# Side-chain replacements in a minibinder against an antitoxin

Target, Antitoxin: METYDIYFKEGTDFANKGFSLKDKAKAIRMAEDMLAERKGYVKDFVGGTISVMCKETKEEVWSKLIEEV

Starting minibinder: SKQIRYAILDAIIDRVLEKNPDMTEDERDEFQYFFVTEMGSEGLGKLSSDALSAFAKELAKKPQFAGLVDDFIDVAREMGFDVSLN

Backbone model:
Amino acid sequence: METYDIYFKEGTDFANKGFSLKDKAKAIRMAEDMLAERKGYVKDFVGGTISVMCKETKEEVWSKLIEEV
Amino acid sequence: SKQIRYAILDAIIDRVLEKNPDMTEDERDEFQYFFVTEMGSEGLGKLSSDALSAFAKELAKKPQFAGLVDDFIDVAREMGFDVSLN
Repeated sequence: METYDIYFKEGTDFANKGFSLKDKAKAIRMAEDMLAERKGYVKDFVGGTISVMCKETKEEVWSKLIEEV
Repeated sequence: SKQIRYAILDAIIDRVLEKNPDMTEDERDEFQYFFVTEMGSEGLGKLSSDALSAFAKELAKKPQFAGLVDDFIDVAREMGFDVSLN
């Protein structure tokens, strides 16, 4: 069973969020909402990326740059 | 490094979920989303007792999560934080 987590990365710093979301579309929507609202870990990783990754396959299924506003 | 601080936050969440095995997947997803968005609203690259206490207060305001407040406080205290609702 494939599960998804949301990752934040800036240079050598990174954080995963500990999600084990089974619904890929939901995981992507949650990541998009975090980015759009500039909430949570997004503020700590400006200049880096937010992404959704399949935990079992290591496939990055969605990614966006966290731009400075 | 931010890595260790966020790993501690993940451990807190995992422990709370472990103490509440009857939660549905949707309830777990919503709680994790709420935790991540609220804990980060103060720029929580700096994990602190004050930040965790603020989250506990926000958690207590949500009827759907109010049953998790005591477990969250217990877990945070087990991790060494001075967390309270006062």

Every structure and binding outcome described here was predicted by computation, and none was measured.

## Step 1: p.Asp10Asn

Mutant p.Asp10Asn showed enhanced predicted binding and became the working design. In the binder's first helix, Asp10 had grazed target Asn16, Lys17, Gly18 and Tyr41, and the neutral amide made similarly faint contact. The gains lay elsewhere: binder Tyr33 hydrogen-bonded to target Glu37, while binder Val36 packed against target Phe8 and formed a backbone hydrogen bond with Tyr41. Removing the charge may have let the partners settle closer together.

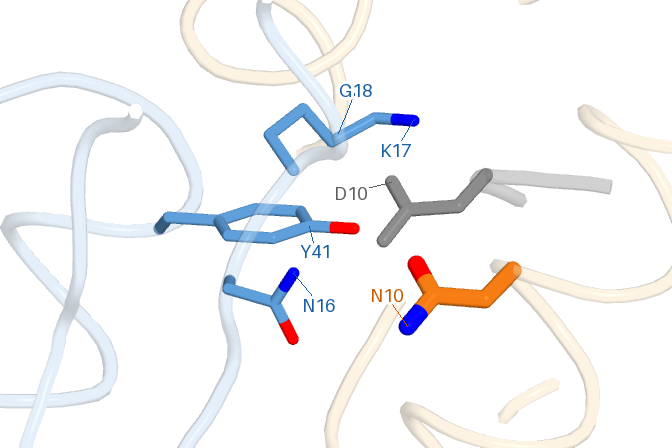
The p.Asp10Asn site, with the old side chain in gray, the new one in orange, and target Asn16, Lys17, Gly18 and Tyr41 in blue. The close-ups each come from a single predicted structure, whose polar contacts are dashed; the discussion ignores those that don't recur across predictions.

## Step 2: p.Val36Phe

With p.Val36Phe, predicted binding deteriorated versus the working design, which kept valine. From the binder's second helix, Val36 had nestled among target Phe8, Lys17, Met34 and Tyr41. Phenylalanine rested only against target Phe19, and the backbone hydrogen bond to Tyr41 disappeared. The ring was probably too bulky for the space that valine filled.

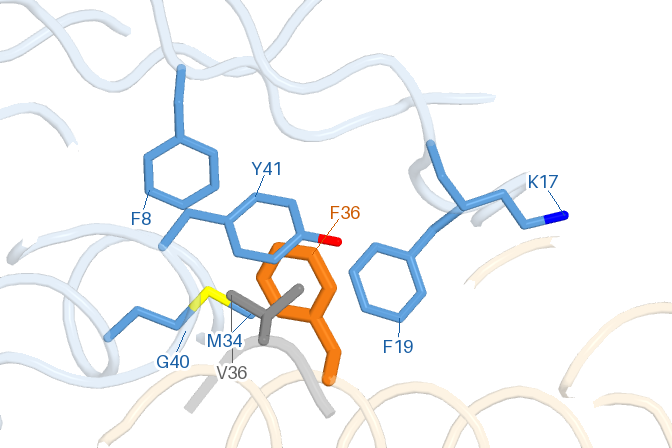
Replacement p.Val36Phe among target Phe8, Lys17, Phe19, Met34 and Tyr41.

## Step 3: p.Tyr6Arg

In the predictions, p.Tyr6Arg appeared to compromise binding severely, and it was discarded. Tyr6, in the first helix, had lain against target Ala15, Tyr41, Asp44 and Phe45 and hydrogen-bonded to Asp44. Arginine kept much of that packing and formed salt bridges with target Asp13 and Asp44, but binder Lys2 lost its bridge to target Glu10. New ion pairs apparently could not substitute for tyrosine's fit in this aromatic neighborhood.

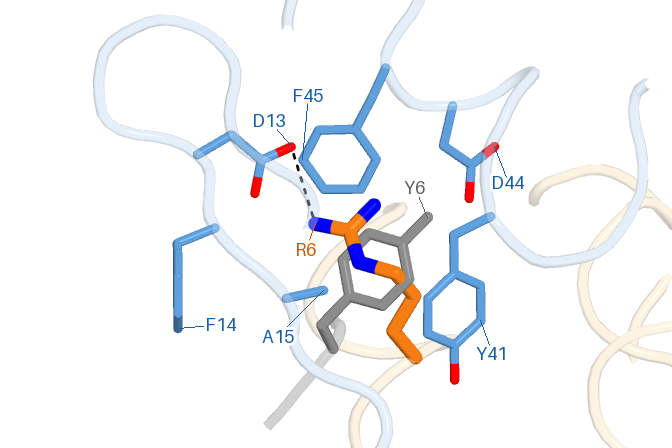
Replacement p.Tyr6Arg beside target Asp13, Ala15, Tyr41, Asp44 and Phe45.

## Step 4: p.Thr37Ile

Mutant p.Thr37Ile had diminished predicted binding and was not retained. Thr37, in the second helix, had packed against target Met34, whereas isoleucine leaned on target Lys39. A greasier side chain thus failed to strengthen the methionine contact, perhaps because it was too large to sit as threonine did.

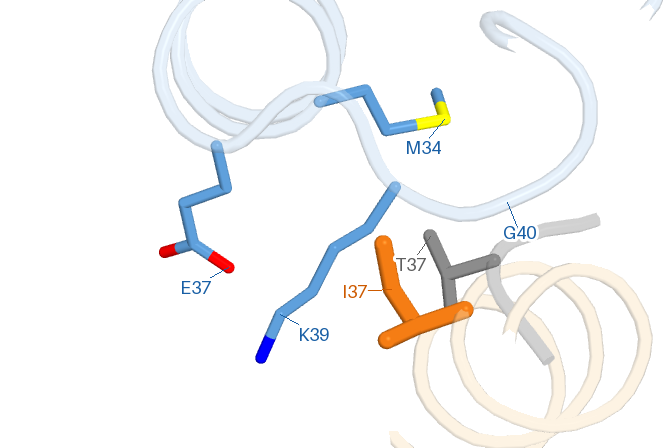
Replacement p.Thr37Ile near target Met34, Glu37, Lys39 and Gly40.

## Step 5: p.Asp14Asn

After p.Asp14Asn, predicted binding improved over the working design, and the replacement was carried forward. Neither residue at this first-helix position touched the target consistently, so the contacts did not explain the gain. An indirect effect of removing negative charge was one possibility.

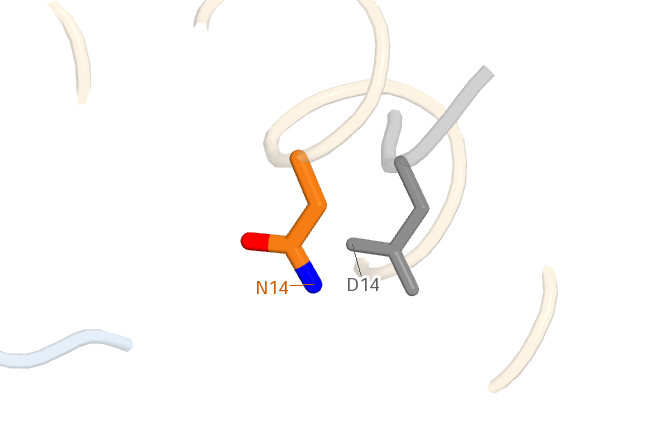
Replacement p.Asp14Asn, with no target residue close enough to draw.

## Step 6: p.Leu9Val

By computation, p.Leu9Val appeared to weaken binding greatly, so leucine stayed. Leu9 had reached from the first helix to pack against target Tyr41, a ring that the shorter valine only brushed. Binder Lys2 also lost touch with target Phe14 and Phe45. Leucine's reach probably mattered, and valine's lower helix propensity may have added to the cost.

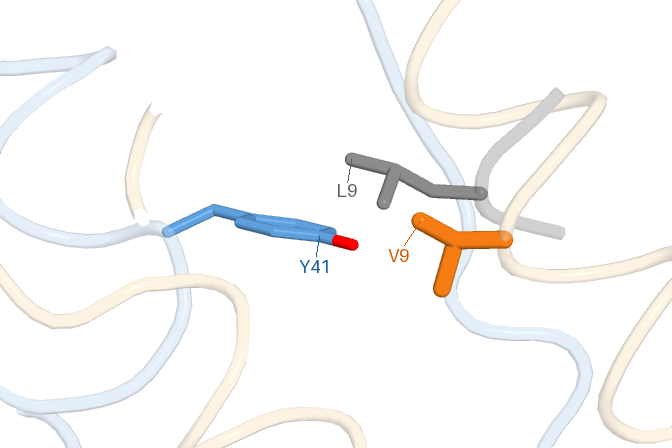
Replacement p.Leu9Val next to target Tyr41.

## Step 7: p.Ser48Leu

Mutant p.Ser48Leu left predicted binding essentially preserved and was not adopted. Neither serine nor leucine at this binder loop position made lasting contact with the target. Some contacts shifted elsewhere, with no evident net benefit.

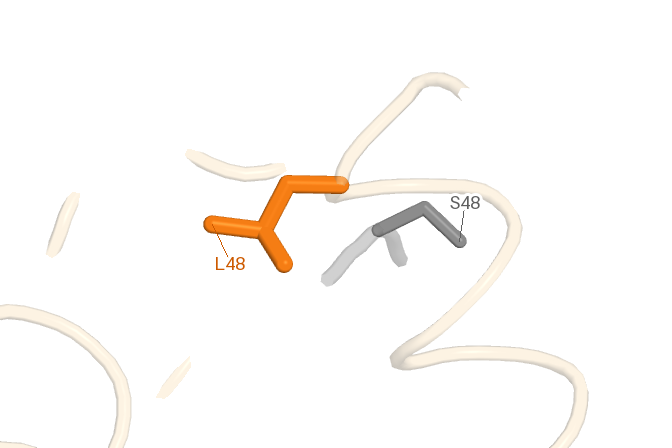
Replacement p.Ser48Leu, with no target residue within drawing range.

## Step 8: p.Tyr6Trp

With p.Tyr6Trp, predicted binding fell far below that of the working design, and tyrosine remained. Tryptophan still touched target Asn16 and Tyr41, adding packing on Lys17 and a hydrogen bond to the Asn16 backbone. However, it gave up tyrosine's packing on target Asp44 and Phe45 and the hydrogen bond to Asp44. Together with the arginine result, this suggested that the site favored tyrosine's particular shape and hydroxyl group.

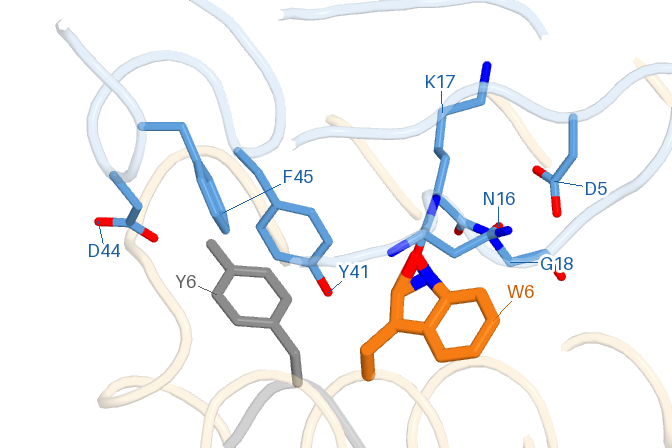
Replacement p.Tyr6Trp among target Asn16, Lys17, Tyr41, Asp44 and Phe45.

## Step 9: p.Gln32His

In the models, p.Gln32His appeared to impair binding heavily and was set aside. Gln32, in the second helix, had lain against target Phe19 and hydrogen-bonded to the backbone of target Ser20. Histidine kept only the Phe19 contact, and binder Thr37 came away from target Met34. A rigid ring may have fitted this strand less well than a long, flexible amide.

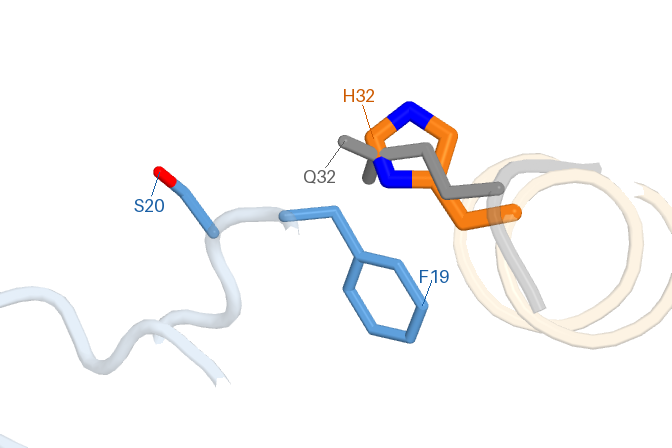
Replacement p.Gln32His beside target Phe19 and Ser20.

## Step 10: p.Asp29Arg

Mutant p.Asp29Arg showed sharply diminished predicted binding and was dropped. Asp29, in the second helix, had packed against target Leu21 and Lys26 and formed a salt bridge with that lysine. With arginine, the binder could not be placed reliably, so no new contacts could be read. A long, positive side chain facing a lysine plausibly brought both crowding and repulsion.

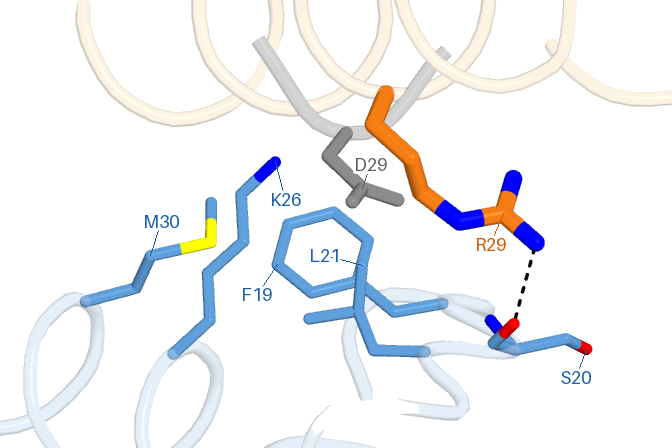
Replacement p.Asp29Arg near target Leu21, Lys26 and Met30.

## Step 11: p.Val36Ile

After p.Val36Ile, predicted binding deteriorated steeply versus the working design, which again kept valine. Isoleucine still touched target Phe19 and Tyr41 and reached Lys17 and Met34, but it lost the Phe8 contact and the backbone hydrogen bond with Tyr41. Phenylalanine had lost the same interactions, suggesting that even an extra methylene group held the two backbones apart.

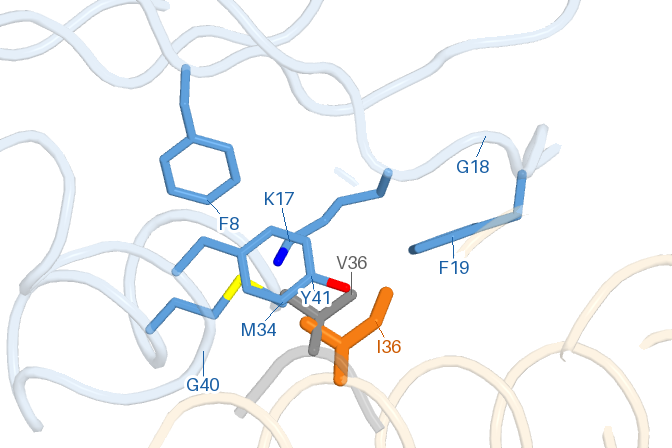
Replacement p.Val36Ile among target Phe8, Lys17, Phe19, Met34 and Tyr41.

## Step 12: p.Asp29Glu

As modelled, p.Asp29Glu appeared to compromise binding badly, and aspartate was retained. Glutamate conserved the charge that had paired with target Lys26, yet the prediction gave no dependable arrangement of the complex. Charge alone was apparently insufficient, and the short reach of aspartate beside target Leu21 and Lys26 probably mattered too.

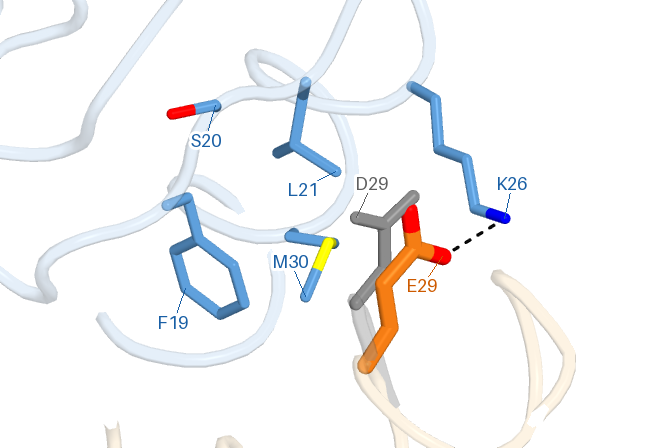
Replacement p.Asp29Glu near target Ser20, Leu21, Lys26 and Met30.

## Step 13: p.Tyr33His

Mutant p.Tyr33His had greatly diminished predicted binding and was not kept. From the second helix, binder Tyr33 had covered target Phe19, Met30, Asp33 and Met34 while hydrogen-bonding to Glu37. The histidine variant's position on the target was too uncertain to assign contacts. Its smaller, more polar ring presumably could neither cover the methionines as well nor reach the glutamate.

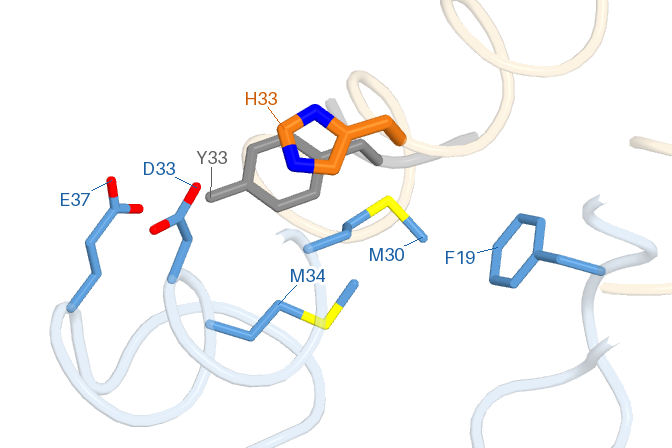
Replacement p.Tyr33His facing target Phe19, Met30, Asp33, Met34 and Glu37.

## Step 14: p.Ile13Met

With p.Ile13Met, predicted binding held about steady versus the working design, which went unchanged. Ile13, in the first helix, had skimmed target Gly18 and Tyr41, and methionine skimmed Gly18 and Phe19. Binder Tyr33 lost its hydrogen bond to target Glu37 without an evident overall cost. Neither hydrophobic side chain at position 13 seemed to find much to grip.

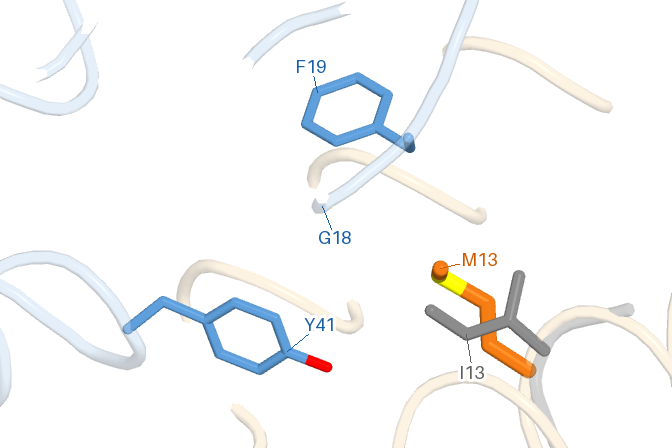
Replacement p.Ile13Met near target Gly18, Phe19 and Tyr41.

## Step 15: p.Ile13Lys

In the predictions, p.Ile13Lys appeared to boost binding, and it joined Asn10 and Asn14 in the working design. Where isoleucine had made only glancing contact, lysine hydrogen-bonded to the backbone of target Gly18. Binder Val36 also gained packing on Gly18, and binder Lys2 on target Glu10. Lysine's amino group could donate a hydrogen bond to a backbone carbonyl, as isoleucine and methionine side chains could not, which may explain its advantage.

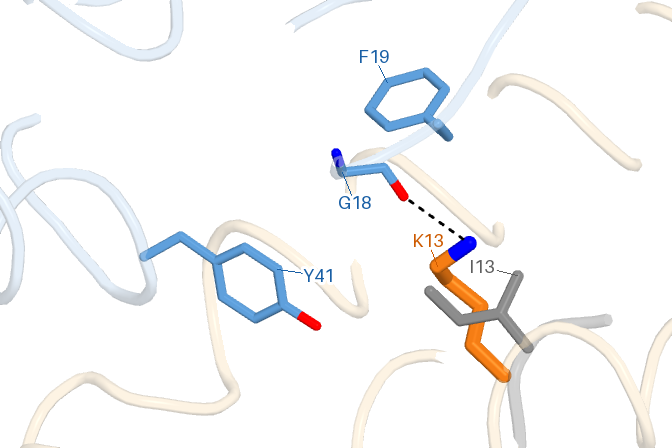
Replacement p.Ile13Lys near target Gly18, Phe19 and Tyr41.

## Step 16: p.Gly45Ala

Mutant p.Gly45Ala showed strongly diminished predicted binding, so glycine stayed. Neither residue at this binder loop position held a contact with the target, yet binder Lys2 lost packing on target Glu10, Phe14 and Asp44. The cause was unclear from the contacts. The loop may have needed a backbone conformation that only glycine adopts easily.

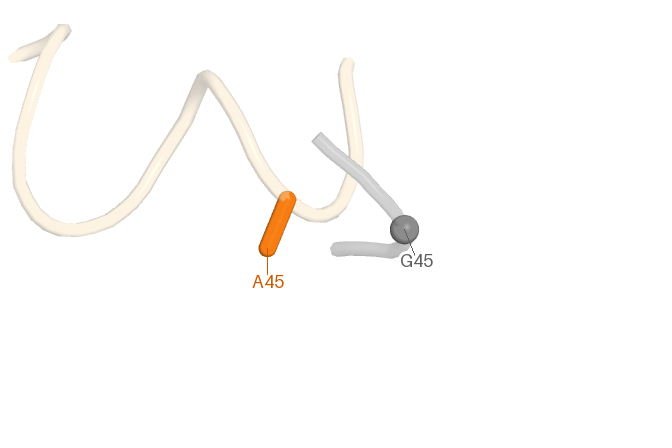
Replacement p.Gly45Ala, with no target residue near enough to show.

## Step 17: p.Asp29Glu

When p.Asp29Glu was tried on the design carrying Lys13, predicted binding deteriorated drastically, and aspartate again remained. This time glutamate could be seen to keep the salt bridge with target Lys26 and the contact with Leu21, but it no longer packed against the lysine. Contacts of binder Lys2 and Tyr6 also rearranged. The extra length may have nudged the binder out of register, even with the ion pair intact.

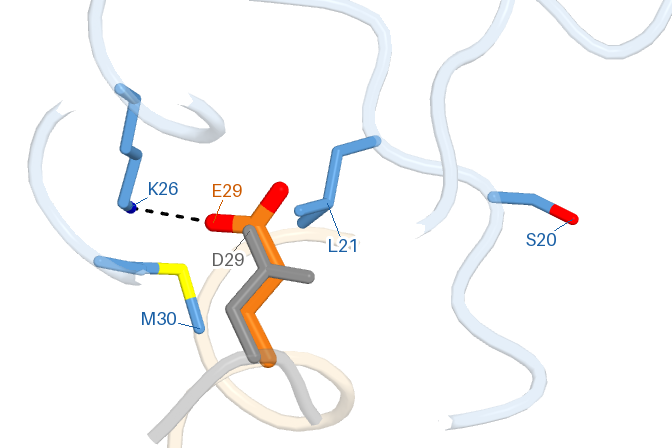
Replacement p.Asp29Glu beside target Ser20, Leu21, Lys26 and Met30.

## Step 18: p.Gln32Val

By computation, p.Gln32Val appeared to undermine binding severely and was discarded. In this working design, Gln32 packed against target Phe19 without the earlier hydrogen bond to Ser20, so that bond could not be its whole contribution. Valine yielded no trustworthy model of the complex. Like histidine, it lacked glutamine's long, unbranched stem, which may have been needed to lie along Phe19.

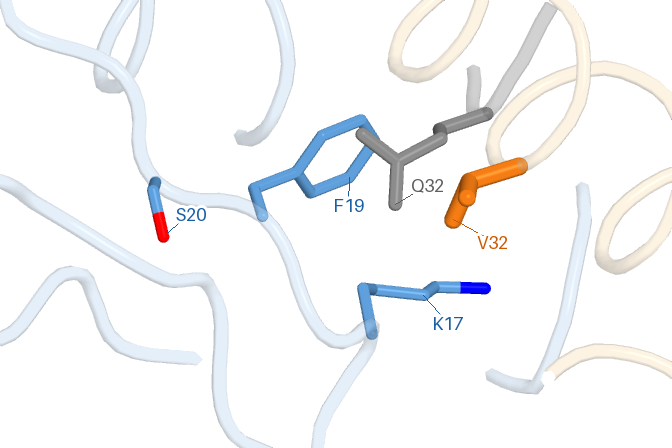
Replacement p.Gln32Val near target Lys17, Phe19 and Ser20.

## Step 19: p.Lys2Arg

Mutant p.Lys2Arg had much diminished predicted binding and was not adopted. At the start of the first helix, Lys2 had packed against target Glu10, Phe14, Asp44 and Phe45. Arginine kept lysine's salt bridge to Glu10 and hydrogen bond to the Asp44 backbone, and added a bridge to Asp13, but packed only against Phe45. Binder Gln3 also lost target Phe14, and binder Val36 lost target Phe8 and Gly18. The broad guanidinium group probably gained its ion pair at the expense of fit.

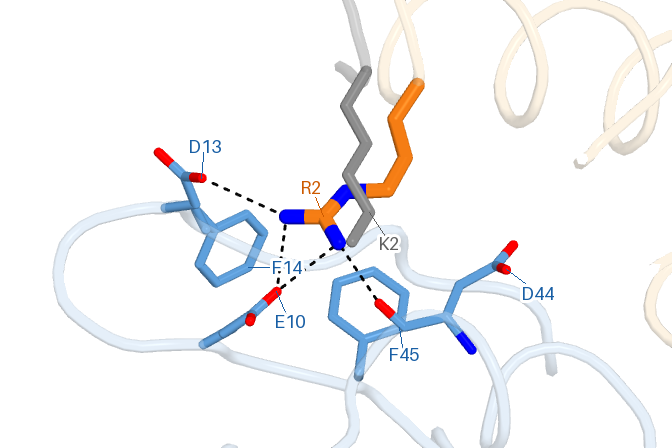
Replacement p.Lys2Arg among target Glu10, Asp13, Phe14, Asp44 and Phe45.

## The final design

The best design was the one reached in step 15, p.Asp10Asn + p.Asp14Asn + p.Ile13Lys. Its predicted binding was far better than that of the starting minibinder, and its interface was modelled with confidence.

Final sequence: SKQIRYAILNAIKNRVLEKNPDMTEDERDEFQYFFVTEMGSEGLGKLSSDALSAFAKELAKKPQFAGLVDDFIDVAREMGFDVSLN

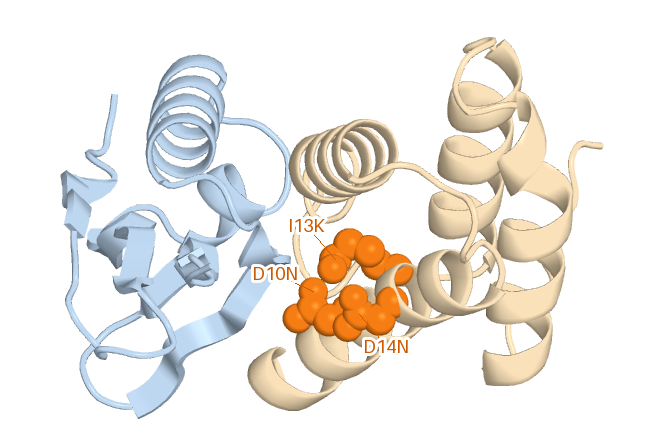
The whole final complex, with the target in pale blue, the binder in pale orange, and side chains that differ from the start as orange spheres.

## What this target wants from a binder

The predictions favored two helices with closely fitted side chains. On the first, binder Lys2 paired with target Glu10 and lay against Phe14 and Phe45, Tyr6 packed on target Tyr41 and Phe45 while hydrogen-bonding to Asp44, and Leu9 supplied the hydrophobic reach to Tyr41. Further along, hydrogen-bond donors were preferred: in the final model, binder Asn10 bonded to target Asn16, Tyr41 and the Lys17 backbone, and binder Lys13 to the Gly18 backbone. Neutral asparagine was also favored over aspartate at binder position 14, without direct contact.

On the second helix, the models favored a short acid at position 29 for target Lys26, a flexible glutamine at 32 against target Phe19, and tyrosine at 33 to cover target Met30 and Met34 and reach Glu37. A compact valine at 36 allowed backbone pairing with target Tyr41, and threonine at 37 sat against Met34. Binder Asp26 and Glu38 added salt bridges to target Lys26 and Lys39, although neither was varied.

The predictions disfavored added bulk at binder positions 29, 36 and 37, shorter side chains at 9, 32 and 33, tryptophan at 6, and alanine in place of the loop's Gly45. They also disfavored arginine at 2 or 6, despite the extra salt bridges. Overall, they favored preserving the shapes of the tightly packed residues and adding polar contacts where the binder had only skimmed the target.